Designing a minibinder for the PilZ domain of aq_1211

The target was the PilZ domain of aq_1211, an uncharacterized protein from Aquifex aeolicus. Its binding site spanned several strands and neighboring loops, with exposed prolines, a valine and aromatic rings among charged side chains.

Target sequence: EKRQHVRVQPDKPIPVYIKEKDTVGSILDISVGGIGVFLKEKVVEPEEVVTLEFELEGEEIKTKGECRYTIPYRAGYRAGFKFVDLSTRYENIIGRYVM

Starting binder, 94 residues: MSRREILRETAKKAFKEFVKVEGKEFKKVAEIVKKKLLREIDENDLSPISALTITVQILDEVLREKKPSLSEDELMTLIYDMQNLFYKALREVQ

A model of the two together, with the target as the first chain:
Amino acid sequence: EKRQHVRVQPDKPIPVYIKEKDTVGSILDISVGGIGVFLKEKVVEPEEVVTLEFELEGEEIKTKGECRYTIPYRAGYRAGFKFVDLSTRYENIIGRYVM
Amino acid sequence: MSRREILRETAKKAFKEFVKVEGKEFKKVAEIVKKKLLREIDENDLSPISALTITVQILDEVLREKKPSLSEDELMTLIYDMQNLFYKALREVQ
Repeated sequence: EKRQHVRVQPDKPIPVYIKEKDTVGSILDISVGGIGVFLKEKVVEPEEVVTLEFELEGEEIKTKGECRYTIPYRAGYRAGFKFVDLSTRYENIIGRYVM
Repeated sequence: MSRREILRETAKKAFKEFVKVEGKEFKKVAEIVKKKLLREIDENDLSPISALTITVQILDEVLREKKPSLSEDELMTLIYDMQNLFYKALREVQ
């Protein structure tokens, strides 16, 4: 049974490419369980699984994420993604970043 | 100097040179900077997502320094528009 994941707001912009939508979002926060993403358009819906590509501290991550919600946020939307089948290697990279 | 450091310095110089243009000219300046950065990326063998990350982080740094009156919402919107513009071009270069 997991407790809450540590969630970090990046100090600098981190783009994330959503392959199936050919759109780059801006990461709002990161945890080992998923990411929150800013999008100007409503390009993802809940239950959609997409490929997320981004870089943390020089390490490239390409993993599946399931959209859990998309809600209005500022001048666009906040899409919440839960990682799907995240590899141990990527989990370690993200874990170091959020700690 | 590492390949990442070379890109950072190139992007910083390019953005500082062109961010002086006010208002509606900013997108034109971004196109020019995009062209310069694409050349550097090709020479440095960086992946598109890595090059994009460096580029937008430098753009953010320059904008905060040279346009401190931008709100966080305005800055977020500018970065979002620019990263989508840059990435489409970067993917086409392979």

The binder's third helix lay against target P13 and P15 and reached F54, E55 and E60. Its fourth helix covered target Y17, the strand from D22 to S26, and the area around F38, K40 and R74. All structures and binding changes described here were predicted by a computational model, not observed in an experiment. Each variant was made from, and compared with, the best design so far, called the incumbent.

1. The first variant combined R4N and N84W. Binder R4, in the first helix, had formed a salt bridge with target E55, while N84, in the fourth, had touched target V24 and hydrogen-bonded to its backbone. Predicted affinity rose, and both replacements were kept. N4 made no lasting contact, W84 rested on target T23, and binder Y87 gained a hydrogen bond to target D22. The new contacts along this strand may have helped, but neither replacement could be credited alone.

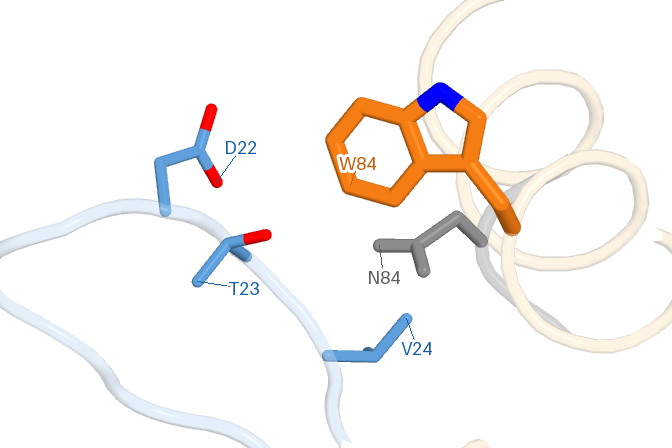
N84W beside target D22, T23 and V24, with the old side chain in gray, the new one in orange and target residues in blue. Only one of the repeated predictions is pictured each time, with dashes for its possible hydrogen bonds; some don't hold up in repeat predictions, and the text doesn't count them.

2. T53K changed a third-helix threonine that sat against target P15, and E72G changed a fourth-helix glutamate with no steady contact. The pair was computed to be strongly unfavorable and was dropped. K53 kept P15 and formed a salt bridge with target E55, but binder S50, Y80 and Y87 each lost a hydrogen bond. The long lysine may have shifted the interface, or glycine may have destabilized its helix.

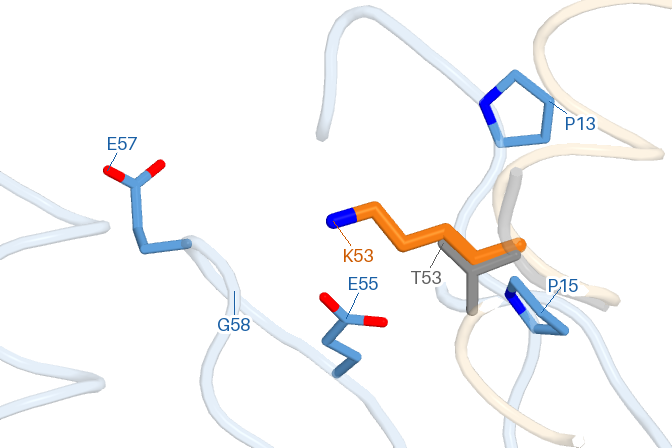
T53K with target P13, P15 and E55.

3. Next came I49L, at a third-helix position touching target F54 and E60, and M76L, at a fourth-helix position touching target F38 and R74. Predicted affinity rose slightly, making this the incumbent. L49 kept both partners, while L76 kept only F38 and binder D73 settled against target R74. Leucine suits helices and is less flexible than methionine, which might explain a small gain with little new contact.

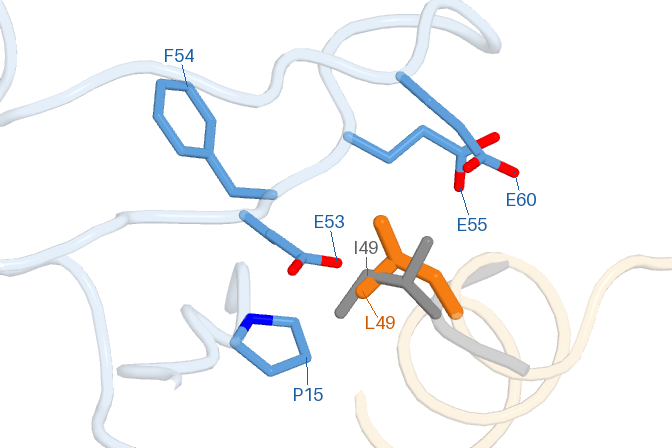
I49L among target F54, E55 and E60.

4. T53Q, at the contact with target P15, was paired with Y80W. In the fourth helix, Y80 had lain across target F38, L39 and K40 and hydrogen-bonded to the K40 backbone. The result was computed to be slightly unfavorable, so the incumbent stayed. Q53 still touched P15, while W80 added target G25 and bonded to the F38 backbone instead. Binder L76 lost its contact with F38, suggesting that the larger ring competed for room.

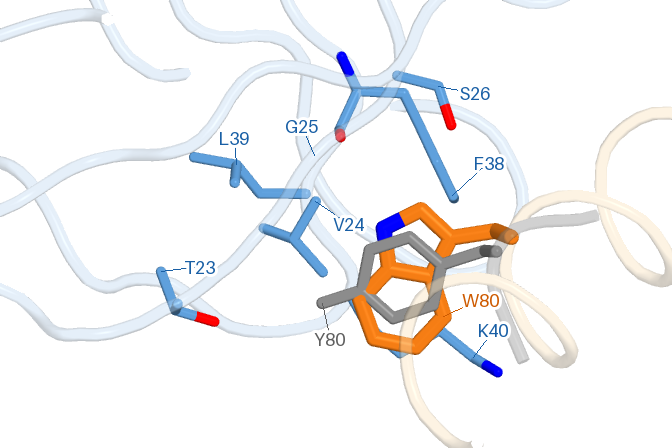
Y80W near target G25, F38, L39 and K40.

5. This variant joined Y80H, at the same tyrosine, with Q57E. The third-helix glutamine had touched target K12 and P13 and hydrogen-bonded to the P13 backbone. Predicted affinity fell, and neither replacement was kept. H80 bonded to target S26 in place of K40, while E57 formed a salt bridge with K12 and left P13. Glutamate cannot donate a hydrogen bond to a backbone carbonyl, and the charge pair may have been poor compensation.

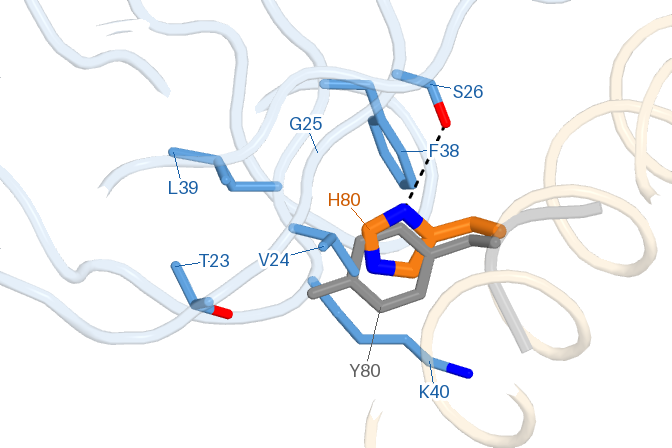
Y80H with target G25, S26, F38, L39 and K40.

6. Y80W returned alongside Y87F, which removed the hydroxyl from a fourth-helix tyrosine that touched target Y17, D22 and V24 and hydrogen-bonded to Y17 and D22. Predicted affinity was about unchanged, and the incumbent remained. F87 lost those bonds but kept its neighbors and added target T23. This time W80 lay against target S26, L28, F38 and R74. The hydroxyl at 87 seemed dispensable, unless the repositioned tryptophan masked its loss.

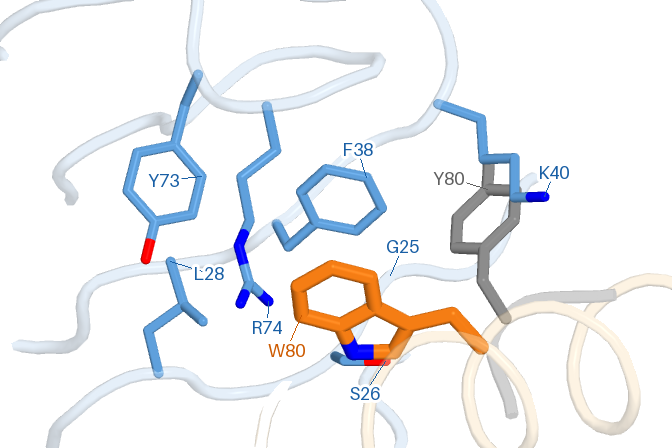
Y80W among target S26, L28, F38 and R74.

7. T53Q and Y80H were then combined, altering the contacts with target P15 and the F38 to K40 stretch. The pair was computed to be roughly neutral and was not adopted. Q53 stayed on P15, and H80 covered the same stretch without the backbone hydrogen bond. Since histidine was tolerated here, Q57E became the likelier cause of the decline in variant 5, although it was never tested alone.

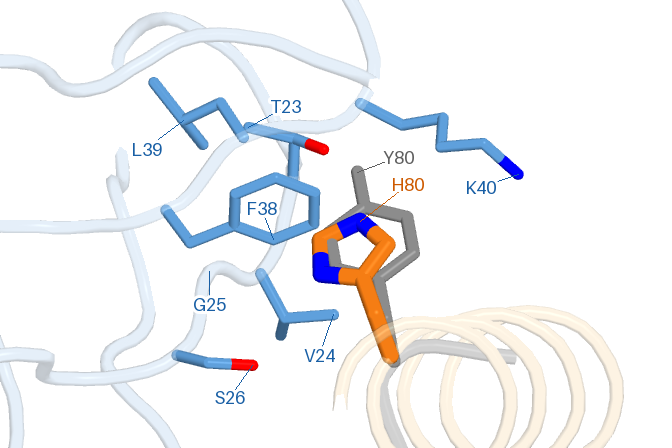
Y80H beside target F38, L39 and K40.

8. L49Y and S50K changed neighbors in the third helix, where the leucine had touched target F54 and E60 and the serine had hydrogen-bonded to target E55. Predicted affinity fell, leaving the incumbent in place. Y49 left E60 and bonded to the backbone of target P15, Y17 and E53, and K50 made a salt bridge with E55. Polar groups must shed water to form such bonds, a cost that may have outweighed the gain.

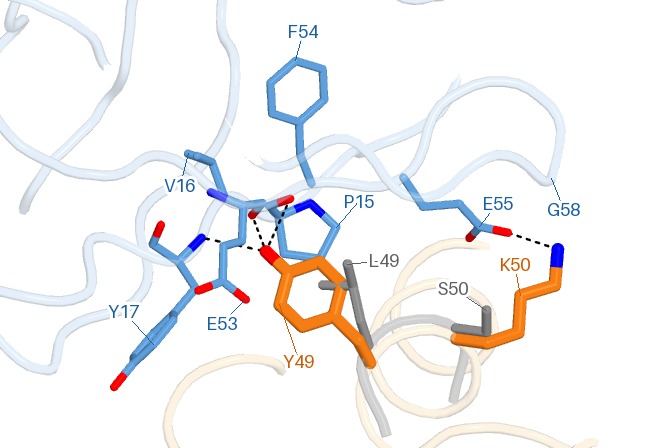
L49Y and S50K with target P15, Y17, E53, F54 and E55.

9. L52F enlarged a third-helix residue resting on target P15, while D81Q neutralized the fourth-helix partner in a salt bridge with target K40. Computed to be unfavorable, the variant was set aside. F52 touched target V24 instead of P15, and Q81 found no steady partner. Losing either the proline contact or the charge pair could account for the result.

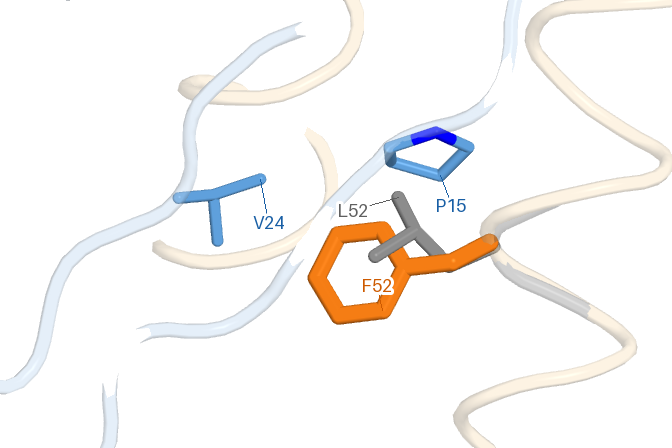
L52F near target P15 and V24.

10. Q57F replaced the glutamine bonded to the target P13 backbone, and R91L replaced a fourth-helix arginine paired with target D22. Predicted affinity hardly moved, and the incumbent stood. F57 touched only target K12, and L91 just grazed D22. Binder D60 gained a salt bridge with K12, which may have offset the lost polar contacts.

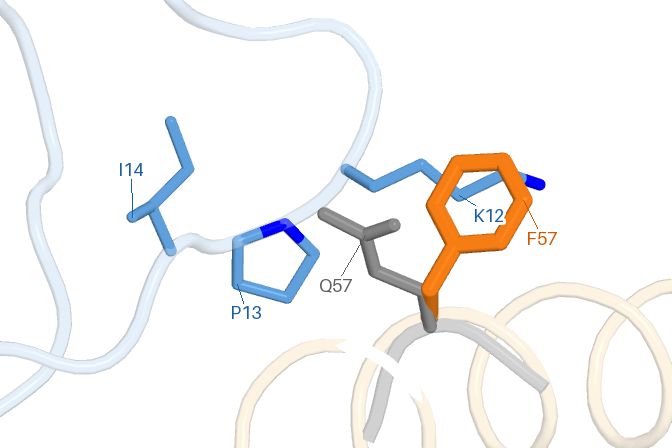
Q57F beside target K12, P13 and I14.

11. E40T altered a second-helix residue with no lasting target contact, and W84N restored asparagine where tryptophan had rested on target T23. Predicted affinity fell, so the pair was discarded. N84 regained its bond to the target V24 backbone, but binder Y87 lost its bonds to target Y17 and D22, and binder I79 left target P13. Those losses may have mattered, as may threonine's weaker tendency to form a helix.

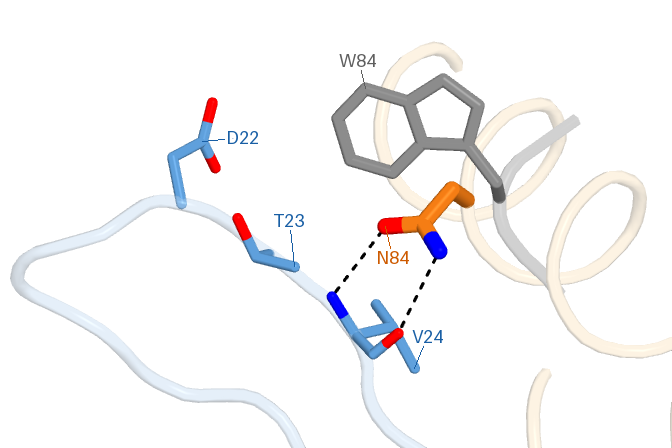
W84N with target D22, T23 and V24.

12. Q57W, at the contact with target K12 and P13, came with L76M, at the contact with target F38. Predicted affinity fell sharply, and the incumbent was retained. W57 preserved the glutamine's contacts, including the backbone bond, and M76 reached target L28, F38, Y73 and R74. The contacts did not explain so large a decline.

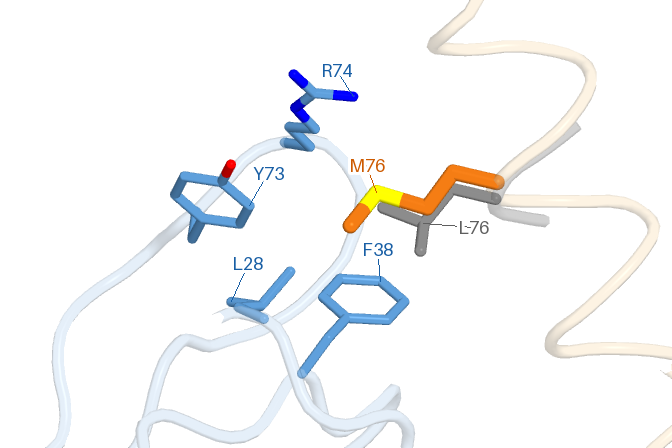
L76M among target L28, F38, Y73 and R74.

13. I58L changed a third-helix residue without a steady target partner, while W84N again removed the ring lying on target T23. This pair was computed to be slightly favorable and became the incumbent. N84 bonded to the target V24 backbone, and L58 stayed out of the interface. Variant 11 had made the same reversion in the same design, so the difference lay with I58L versus E40T, perhaps through effects on the binder's own fold.

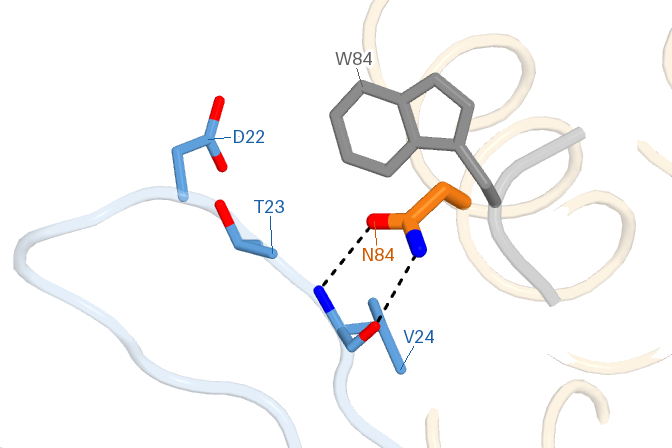
W84N alongside target D22, T23 and V24.

14. In the fourth helix, I79F enlarged a residue touching target P13, and N84K replaced the asparagine bonded to target V24. With predicted affinity about level, neither was carried forward. F79 stayed on P13, while K84 had no persistent contact. Either the backbone bond contributed little or the phenylalanine made up for it.

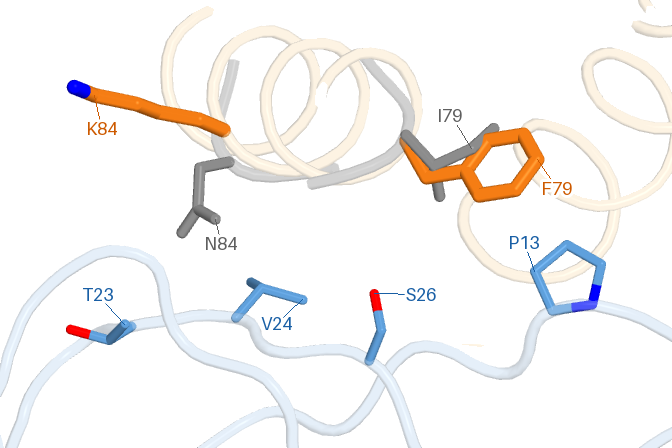
I79F and N84K with target P13, T23, V24 and S26.

15. Q57Y revisited the position beside target K12 and P13, and D73W replaced a fourth-helix aspartate lying against target R74. The combination was computed to be about neutral, and the incumbent held. Y57 kept only K12, whereas W73 spread across target F38, R74 and A75. Broader coverage there may have balanced the loss at P13.

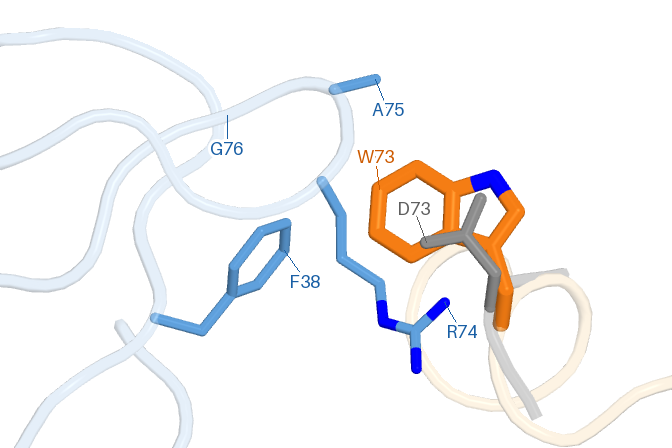
D73W near target F38, R74 and A75.

16. Q83M replaced a fourth-helix glutamine that touched target P15 and V24 and hydrogen-bonded to S26 and the backbone of V24 and G25. It came with R91K, at the salt bridge to target D22. Predicted affinity stayed much the same, so the incumbent was kept. M83 lay against P15, V24 and S26 without hydrogen bonds, and K91 preserved the bridge. Nonpolar contact, plus new bonds from binder N84 and Y87 to target T23 and D22, may have compensated.

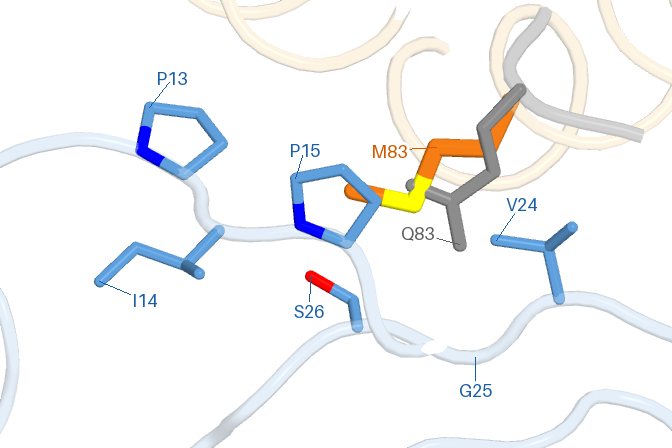
Q83M among target P15, V24, G25 and S26.

The best design was variant 13, which differed from the start by R4N, I49L, I58L and M76L. Its predicted affinity was far above the starting binder's, and its interface was modelled with confidence.

Final binder: MSRNEILRETAKKAFKEFVKVEGKEFKKVAEIVKKKLLREIDENDLSPLSALTITVQLLDEVLREKKPSLSEDELLTLIYDMQNLFYKALREVQ

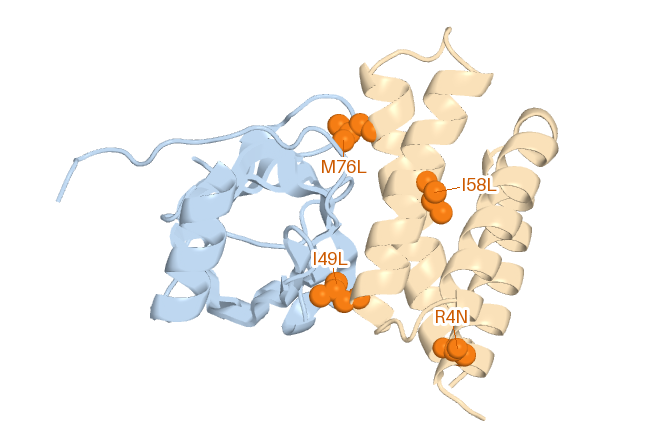
The final complex, with the target in pale blue, the binder in pale orange and side chains that differ from the start as orange spheres.

For this target, the predictions favored two helices with modestly sized side chains over the nonpolar patches. Binder L52, T53, V56 and I79 covered target P13 and P15, L49 met target F54, and L76 met target F38. Aromatic rings at binder 80 and 87 covered the target's F38 to K40 stretch and its Y17 and V24, and no variant replacing either tyrosine improved the prediction. Positions off the interface, such as 58, also appeared to matter.

Around these contacts, the favored design placed small hydrogen-bonding residues, S47 and S50, by target E60 and E55, an acid at 81 by target K40, and a base at 91 by target D22. Amides at 57, 83 and 84 bonded to the target backbone, although each of these, like R91, was replaced in some variant at little predicted cost.

The predictions disfavored variants with lysine at binder 50 or 53, aromatic rings at 49 or 52, glutamate or tryptophan at 57, a neutral residue at 81, or helix-weakening replacements at 40 and 72. Because replacements came in pairs, each of these cautions was tentative. An added salt bridge or a longer set of contacts was no guarantee of higher predicted affinity.